# Side-chain swaps in an antibody against a DUF2442 protein

The target is a DUF2442 domain-containing protein from Methylococcales: MSSSKLGKHISEVEVTGITEYGIWILIRGREYFLSYDKFPWFRGQPSEIVCHVREETPGHLYWPKLDVDSSLEIIEHPERFPLVSA

The starting antibody Fv, numbered sequentially along each chain: VH: EVQLVESGAEVKKPGASVKVSCKASGYDSNYPKLHWVRQAPGQRLEWMGWIKLYQGDTKYSQKFQDRVTITRDTSASTAYMELSSLRSEDTAIYYCARERRRSMSSRSLGGLNGLEYWGQGTLVTVSS VL: QSALTQPASVSGSPGQSITISCTGTSSDVGGYNYFSWFQQHPGKAPKLMLYDVSNRPSGVSSRFSGSKSGNTASLTISGLQAEDEADYYCSSDGGENTLVFGGGTKLTVL

Computed backbone of the complex, before any changes:
């Protein structure tokens, strides 16, 4: 379906590493570490699900198989968006 | 901008089956859960089940699990609800509804989300 | 497992505030943030008024507010208007990602 030849995305996003403590993600040329403590949606998920991410508009991300969106603001400043206890 | 359009009204006899469709548009509709909710005349809303349009996973209400089947066609952005062995008490409006997309800004860790988008409803009348 | 109990009806005069309650068990209300309120006018599909107890979708008036205490969620409508006359339903997670609706409350504006 989509490829780099089709060029429809404004910028590239890619999960570059999955570790026991969190994931590494490249967004618009910068790399970020999303710890499982700050981003628990990724804890224990298969790599196929975690790596399936897309950028819908600049700085706005969506993980279809987790059904959750995020943004550069959230990723850069997770302290502004504290986790809500269930 | 998200729209859910359901198939037209149906009249069925007891013992038959009905299959209602729900086509989603507006943005990529294959990702959130899509629910089916019915409402008999003058009665409360009644949840029937949901499907994850992308993965195909389903969950059914215990009341309907023996008679309902929810499916999808991701290429058409369409979900289907089939209810079998119809009875007169199955006369109702059948709605499809889609959850809000979950956001890390709300920091909810999963589970259900609010049903923000609703179809117009499909009246199914079961009569002899 | 769970049932959500709402009053069958409530009424108020224009300009007043009214509260509609929705009571369940700790597994329905007290154990999860998921809790929604829907407004339904005759012949129309339900409209989401509040989600996650107190959050308003875009386009919903700030006159609608929500809260939760123990096993009871509350929808409060301030500055009551004629157009608020409708049926109101609460909903929650009934366990294992199932959905449960309350029986509905008819709001009459006198």
């Amino acid at each position: 379906m989509s490829s780099s030849k089709l060029g429809k995305h404004i910028s590239e996003v890619e999960v570059t590493g999955i570790t026991e403590y969190g994931i590494w993600i490249l967004i618009r040329g910068r790399e970020y570490f999303l710890s499982y403590d700050k981003f628990p949606w990724f804890r224990g998920q298969p790599s196929e699900i975690v790596c399936h991410v897309r950028e819908e508009t600049p700085g706005h991300l969506y993980w279809p198989k987790l059904d959750v969106d995020s943004s550069l603001e959230i990723i850069e400043h997770p302290e502004r968006f504290p986790l809500v206890s269930a | 901008e998200v729209q859910l359009v359901e198939s037209g009204a149906e009249v069925k006899k007891p013992g038959a089956s009905v299959k209602v469709s729900c086509k989603a548009s507006g943005y990529d509709s294959n990702y959130p859960k899509l629910h089916w909710v019915r409402q008999a005349p003058g009665q409360r809303l009644e949840w029937m089940g949901w499907i994850k349009l992308y993965q195909g996973d389903t969950k059914y209400s215990q009341k309907f699990q023996d008679r309902v089947t929810i499916t999808r066609d991701t290429s058409a952005s369409t979900a289907y609800m089939e209810l079998s062995s119809l009875r007169s008490e199955d006369t109702a409006i059948y709605y499809c509804a889609r959850e809000r997309r979950r956001s890390m800004s709300s920091r909810s860790l999963g589970g259900l989300n609010g049903l923000e988008y609703w179809g117009q409803g499909t009246l199914v009348t079961v009569s002899s | 497992q769970s049932a959500l109990t709402q009053p069958a009806s409530v009424s108020g005069s224009p300009g007043q505030s009214i509260t509609i309650s929705c009571t369940g068990t700790s597994s329905d209300v007290g154990g999860y943030n998921y809790f929604s309120w829907f407004q339904q006018h005759p012949g129309k599909a339900p409209k989401l008024m509040l989600y996650d107890v107190s959050n308003r979708p875009s386009g919903v008036s700030s006159r609608f507010s929500g809260s939760k205490s123990g096993n009871t969620a509350s929808l409060t409508i301030s500055g009551l208007q004629a157009e608020d006359e409708a049926d109101y339903y609460c909903s929650s997670d009934g366990g294992e990602n199932t959905l449960v609706f309350g029986g509905g409350t008819k709001l009459t504006v006198l």

None of these antibodies has been made or assayed, so every structure and binding effect is a prediction.

## Heavy-chain R101Y, light-chain G31I

What do these two swaps do together?

Prediction: The candidate scores below its parent, the starting antibody, and has no reliable pose. Tyrosine cannot keep heavy-chain Arg101's salt bridge to target Glu56, a plausible cost. Light-chain Gly31 has no steady contact to lose.

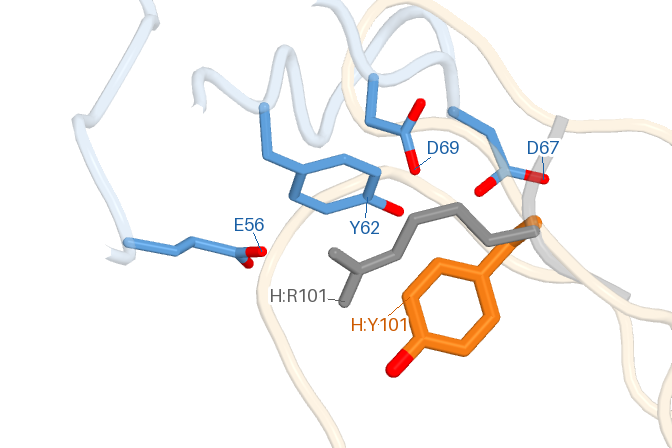
Heavy-chain R101Y on the parent's pose, with the old side chain gray, the new orange, and target Glu56, Tyr62 and Asp69 blue. Each close-up shows one of several predicted models, with close polar atoms joined by dashes; a bond that most other predictions lack is treated as absent in the text.

## Heavy-chain S103N

How does an amide compare with a hydroxyl?

Prediction: S103N is expected to diminish binding. Heavy-chain Ser103 hydrogen-bonds to target Asp69. Asparagine can also donate hydrogen bonds but may be too long here, though its placement is uncertain.

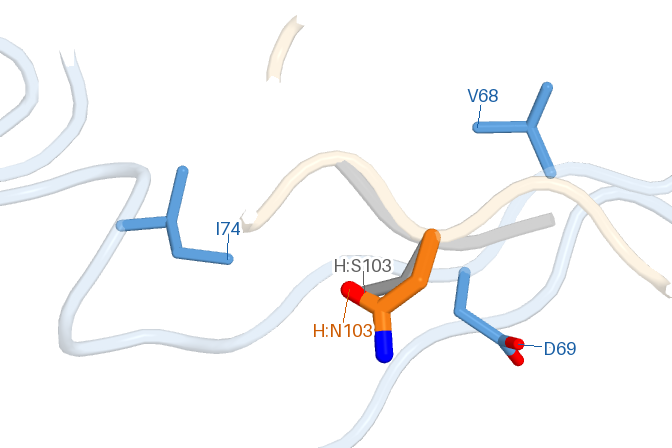
Heavy-chain S103N beside target Val68, Asp69 and Ile74.

## Heavy-chain S103A and S105T

What if both neighboring serines change?

Prediction: This is a poorer predicted binder, with no dependable pose. Alanine lacks the hydroxyl that bonds to target Asp69, while threonine adds a branch where heavy-chain Ser105 meets target Ile74 and Phe81. Either could matter.

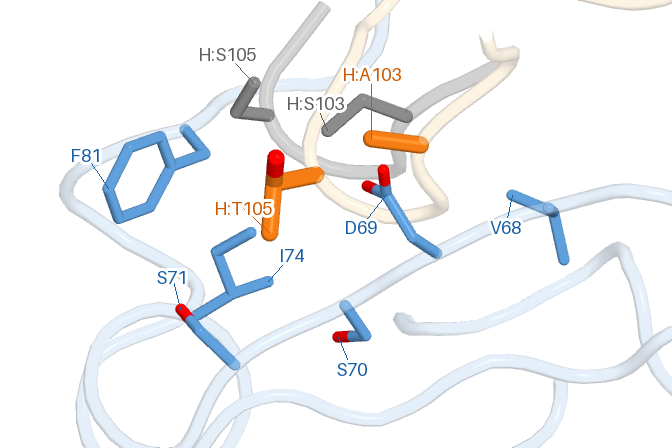
Heavy-chain S103A and S105T on the parent's pose, near target Asp69, Ile74 and Phe81.

## Heavy-chain Y31M, S103V and M104F

How do three nonpolar replacements fare?

Prediction: The candidate scores below the parent and cannot be placed confidently. Heavy-chain Met104 nestles among target Phe39, Trp41, Phe42, Trp63, Val68 and Ile74, where a rigid ring may fit poorly. The other swaps remove hydroxyls that bond to target Arg54 and Asp69.

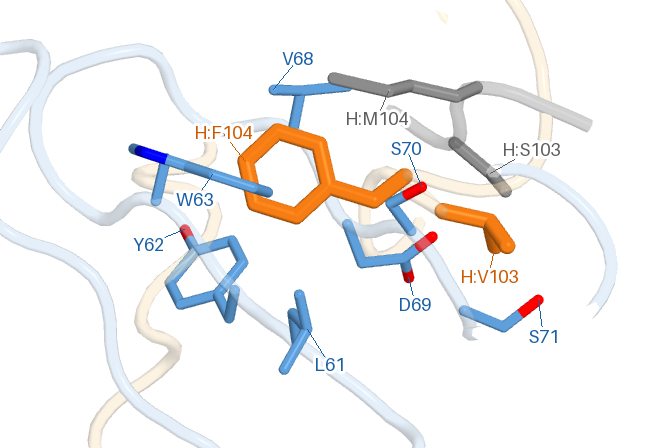
Heavy-chain M104F and S103V on the parent's pose, near target Trp63, Val68 and Asp69.

## Heavy-chain Y54K, R107S and S108N

What follows when one loop gains a positive charge and another sheds one?

Prediction: A weaker binder is expected, its pose unresolved. Heavy-chain Tyr54 rests against target His52 and Lys65, so lysine there might meet repulsion. Heavy-chain Arg107's contact with target Val84 and Ser108's brush with target Trp41 are also at stake.

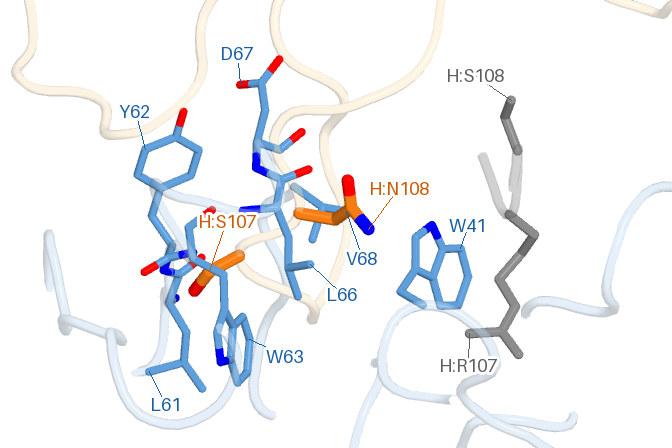
Heavy-chain R107S and S108N on the parent's pose, with target Trp41, Trp63 and Val68.

## Heavy-chain D28N

What does neutralizing this aspartate do?

Prediction: D28N scores about level with the parent and is not kept. A salt bridge to target Arg54 gives way to a hydrogen bond with Tyr62 and packing against Tyr62 and Pro64. Heavy-chain Tyr31 and Gln55 lose contacts with target Tyr62 and Lys65, so gains and losses may cancel.

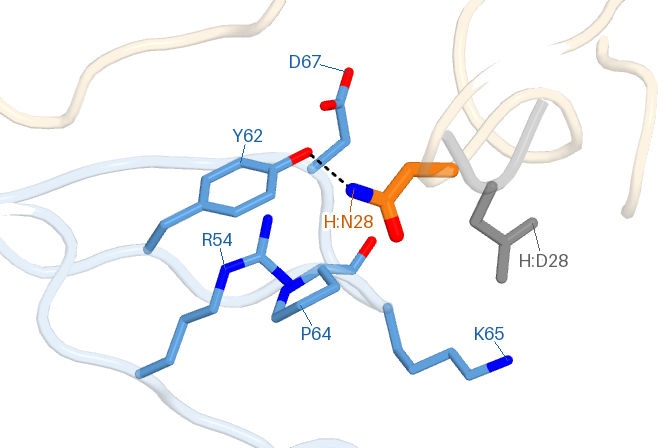
Heavy-chain D28N near target Arg54, Tyr62 and Pro64, with the parent laid onto the new pose.

## Heavy-chain S103A, light-chain N33R

What if alanine is paired with a light-chain arginine?

Prediction: The pair is predicted to diminish binding, and no clear pose emerges. Light-chain Asn33 makes no lasting contact, so suspicion falls on removing heavy-chain Ser103's bond to target Asp69, though neither swap is isolated.

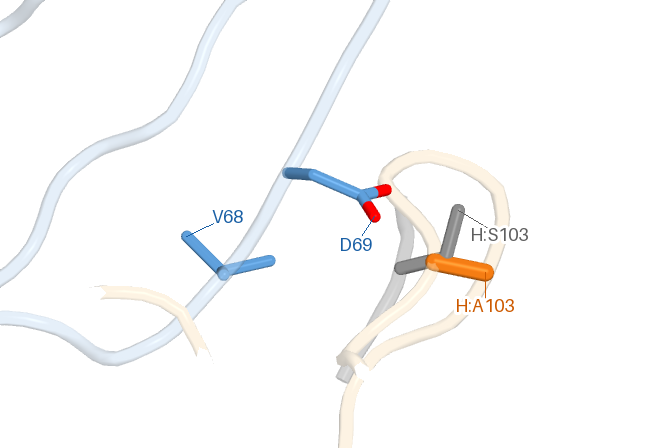
Heavy-chain S103A on the parent's pose, beside target Val68 and Asp69.

## Heavy-chain R102Q and S105A

How does CDR-H3 respond to two smaller side chains?

Prediction: The candidate is a better predicted binder and becomes the parent. Heavy-chain Gln102 keeps arginine's packing against target Val68 and backbone bond to Asp69, and adds one to Asp67, perhaps securing the loop along that strand. Heavy-chain Ala105 retains target Phe81 but loses Ile74, and heavy-chain Met104 loses target Trp63.

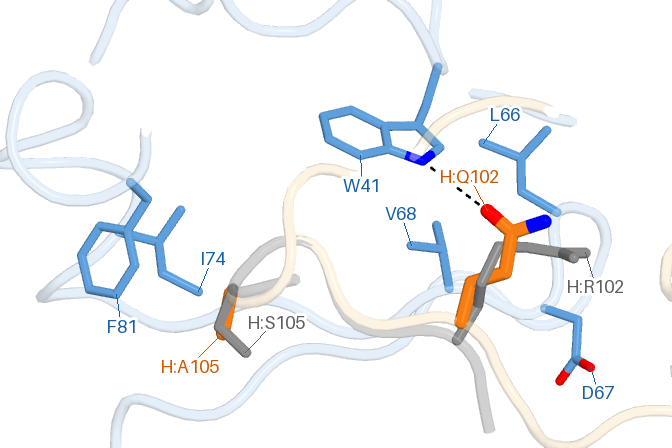
Heavy-chain R102Q and S105A with target Asp67, Val68, Ile74 and Phe81.

## Heavy-chain P32G

What happens when rigid proline becomes flexible glycine?

Prediction: P32G is predicted to boost binding greatly and is carried forward. Proline leans on target Asp67, which glycine only grazes, while heavy-chain Tyr31 gains packing against target Pro64. A freer CDR-H1 may settle better, but the contacts hardly explain so large a gain.

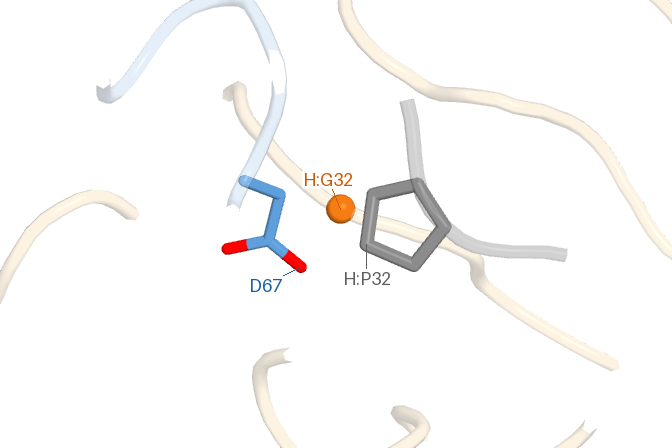
Heavy-chain P32G beside target Asp67.

## Heavy-chain R101F

How does an aromatic ring compare with arginine?

Prediction: R101F scores far below the parent, without a trustworthy pose. Heavy-chain Arg101 pairs with target Glu56 and lies against Tyr62, Asp67 and Asp69. This acidic patch seems to want a positive charge despite nearby target Arg54, consistent with R101Y.

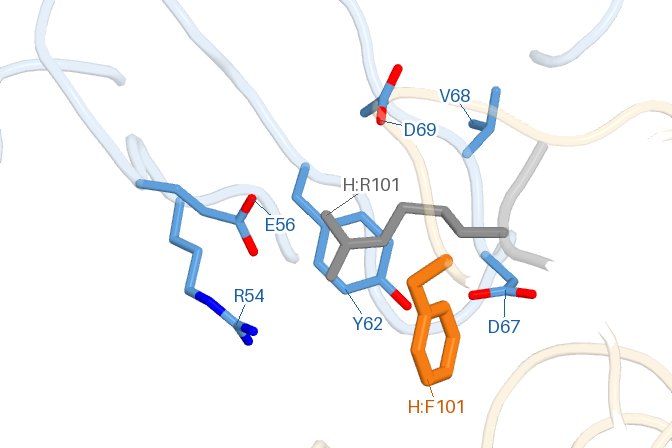
Heavy-chain R101F on the parent's pose, among target Arg54, Glu56, Asp67 and Asp69.

## Heavy-chain E99Q and L109P, light-chain N33R

What comes of adding proline and shifting the charge positive?

Prediction: This candidate is expected to be a stronger binder and becomes the parent. Heavy-chain Pro109 keeps leucine's packing against target Pro40 and Trp41 but loses its backbone bond to Val84. At previously unengaged positions, heavy-chain Gln99 grazes target Asp67, and light-chain Arg33 brushes target Ser85 and Ala86. Heavy-chain Arg101 gains a salt bridge to target Asp69. Better charge matching may help, but no single swap can claim the credit.

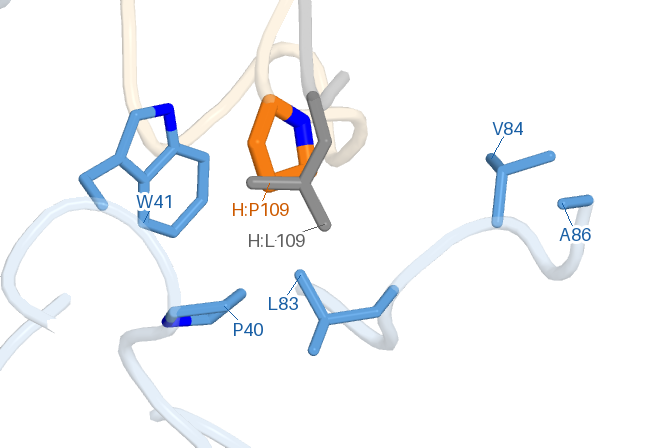
Heavy-chain L109P with target Pro40, Trp41 and Val84.

## Heavy-chain Q55W and P109Y

What do two large aromatics bring?

Prediction: They yield a much poorer predicted binder. Heavy-chain Trp55 touches target Ile49 and Lys65 but lacks glutamine's hydrogen bond to the Lys65 backbone. Heavy-chain Tyr109 meets target Pro40 and Trp41, as proline does. The lost bond or a looser loop may contribute, though the drop's size is unexplained.

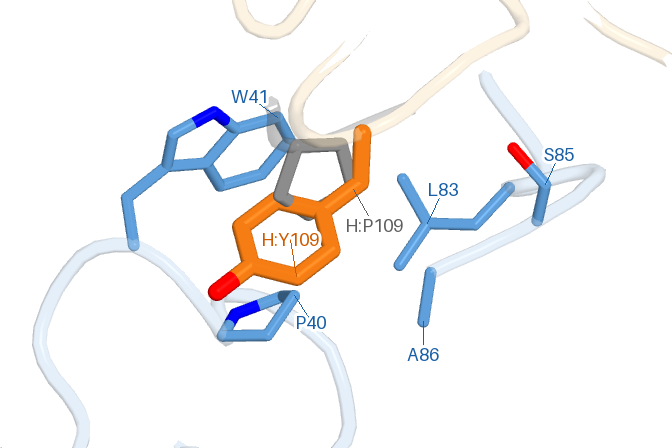
Heavy-chain P109Y beside target Pro40 and Trp41.

## Heavy-chain M104K and R107S, light-chain R33L

What if one lysine arrives and two arginines leave?

Prediction: Binding is predicted to diminish sharply, with no settled pose. Lysine would put a charge in the hydrophobic pocket holding heavy-chain Met104, probably a steep cost. The swaps also remove heavy-chain Arg107's side chain from target Phe81, Pro82 and Leu83, and light-chain Arg33's from the target's tail.

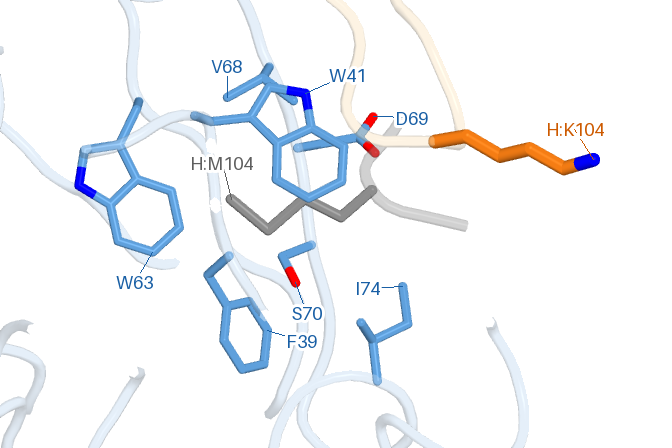
Heavy-chain M104K on the parent's pose, among target Phe39, Trp41, Val68 and Ile74.

## Heavy-chain Q102R and G114N

How does arginine fare alongside a new asparagine?

Prediction: The candidate scores far below the parent. Heavy-chain Arg102 keeps the backbone pairing but trades glutamine's hydrogen bond to target Trp41 for one to the Leu66 backbone. Heavy-chain Arg101 loses its packing against target Asp67. Neither residue at heavy-chain position 114 steadily touches the target.

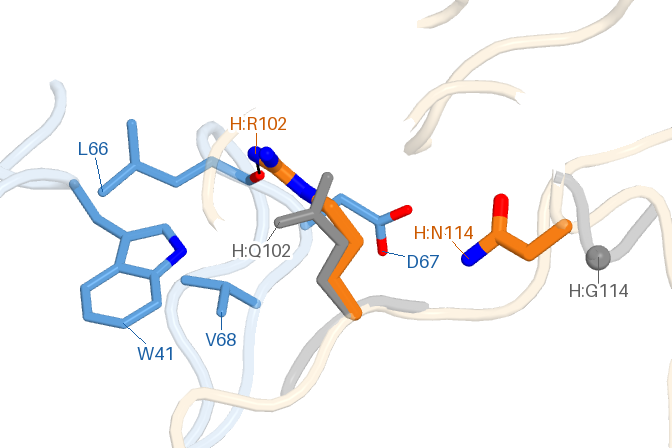
Heavy-chain Q102R and G114N with target Trp41, Leu66 and Asp67.

## Heavy-chain G32R, Y54W and S103Y

What if each heavy-chain CDR gains bulk?

Prediction: A far weaker binder is expected, its placement uncertain. In the parent, heavy-chain Gly32 skims target Asp67, heavy-chain Tyr54 hydrogen-bonds to target Glu48 and Lys65, and heavy-chain Ser103 bonds to target Asp69. Crowding or lost bonds at any of these sites could be responsible.

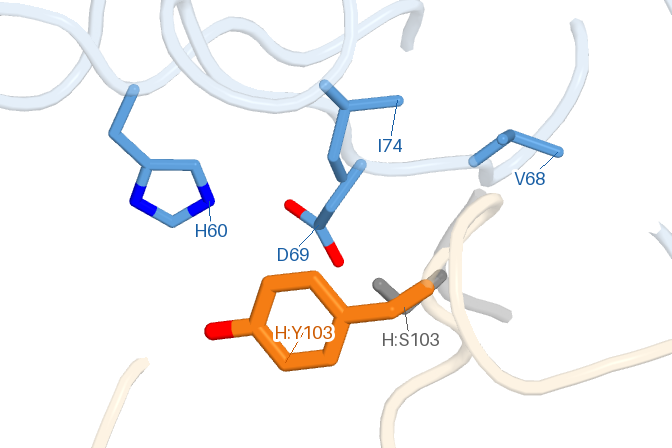
Heavy-chain S103Y near target His60, Asp69 and Ile74.

## Heavy-chain Q102R

What does this swap do alone?

Prediction: Q102R scores below the parent, which is retained. The hydrogen bond again shifts from target Trp41 to the Leu66 backbone, suggesting that glutamine's bond is worth more. The steeper fall with G114N implies an additional cost, perhaps through loop shape.

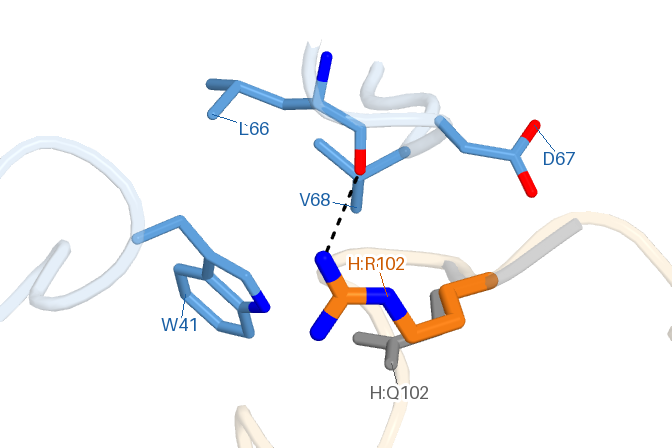
Heavy-chain Q102R beside target Trp41, Leu66, Asp67 and Val68.

## What the target asks of a binder

The best design carries heavy-chain P32G, E99Q, R102Q, S105A and L109P with light-chain N33R, and is a far better predicted binder than the start: VH: EVQLVESGAEVKKPGASVKVSCKASGYDSNYGKLHWVRQAPGQRLEWMGWIKLYQGDTKYSQKFQDRVTITRDTSASTAYMELSSLRSEDTAIYYCARQRRQSMASRSPGGLNGLEYWGQGTLVTVSS VL: QSALTQPASVSGSPGQSITISCTGTSSDVGGYRYFSWFQQHPGKAPKLMLYDVSNRPSGVSSRFSGSKSGNTASLTISGLQAEDEADYYCSSDGGENTLVFGGGTKLTVL

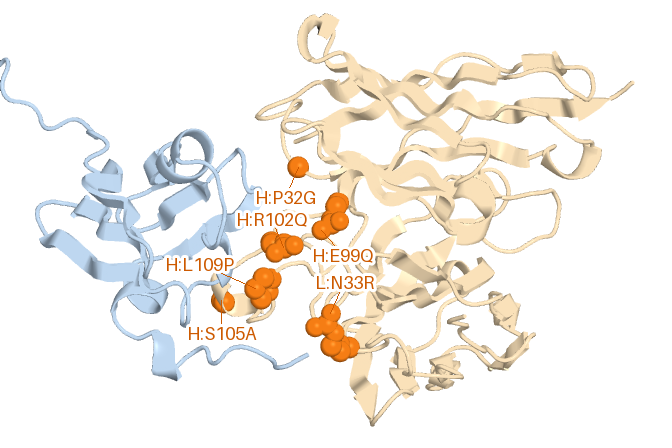
The final complex, with the target pale blue, the antibody pale orange and the changed side chains as orange spheres.

The predictions favor a CDR-H3 whose backbone pairs with the target strand from Asp67 to Asp69. Along it, the heavy chain offers positive Arg101 to the acidic patch, Gln102's amide to target Trp41, Ser103's small hydroxyl to target Asp69, and flexible, nonpolar Met104 to the hydrophobic pocket.

Around that core, they strongly favor heavy-chain Gly32. Support for heavy-chain Tyr54 and Gln55 as hydrogen-bond partners, and for Met104, Ala105, Arg107 and Pro109 as packing residues, comes from modelled contacts and combined swaps. The predictions argue against aromatics at heavy-chain position 101, arginine at 102 and replacing Ser103, and more tentatively against a charge or ring at 104 and replacing Gly114.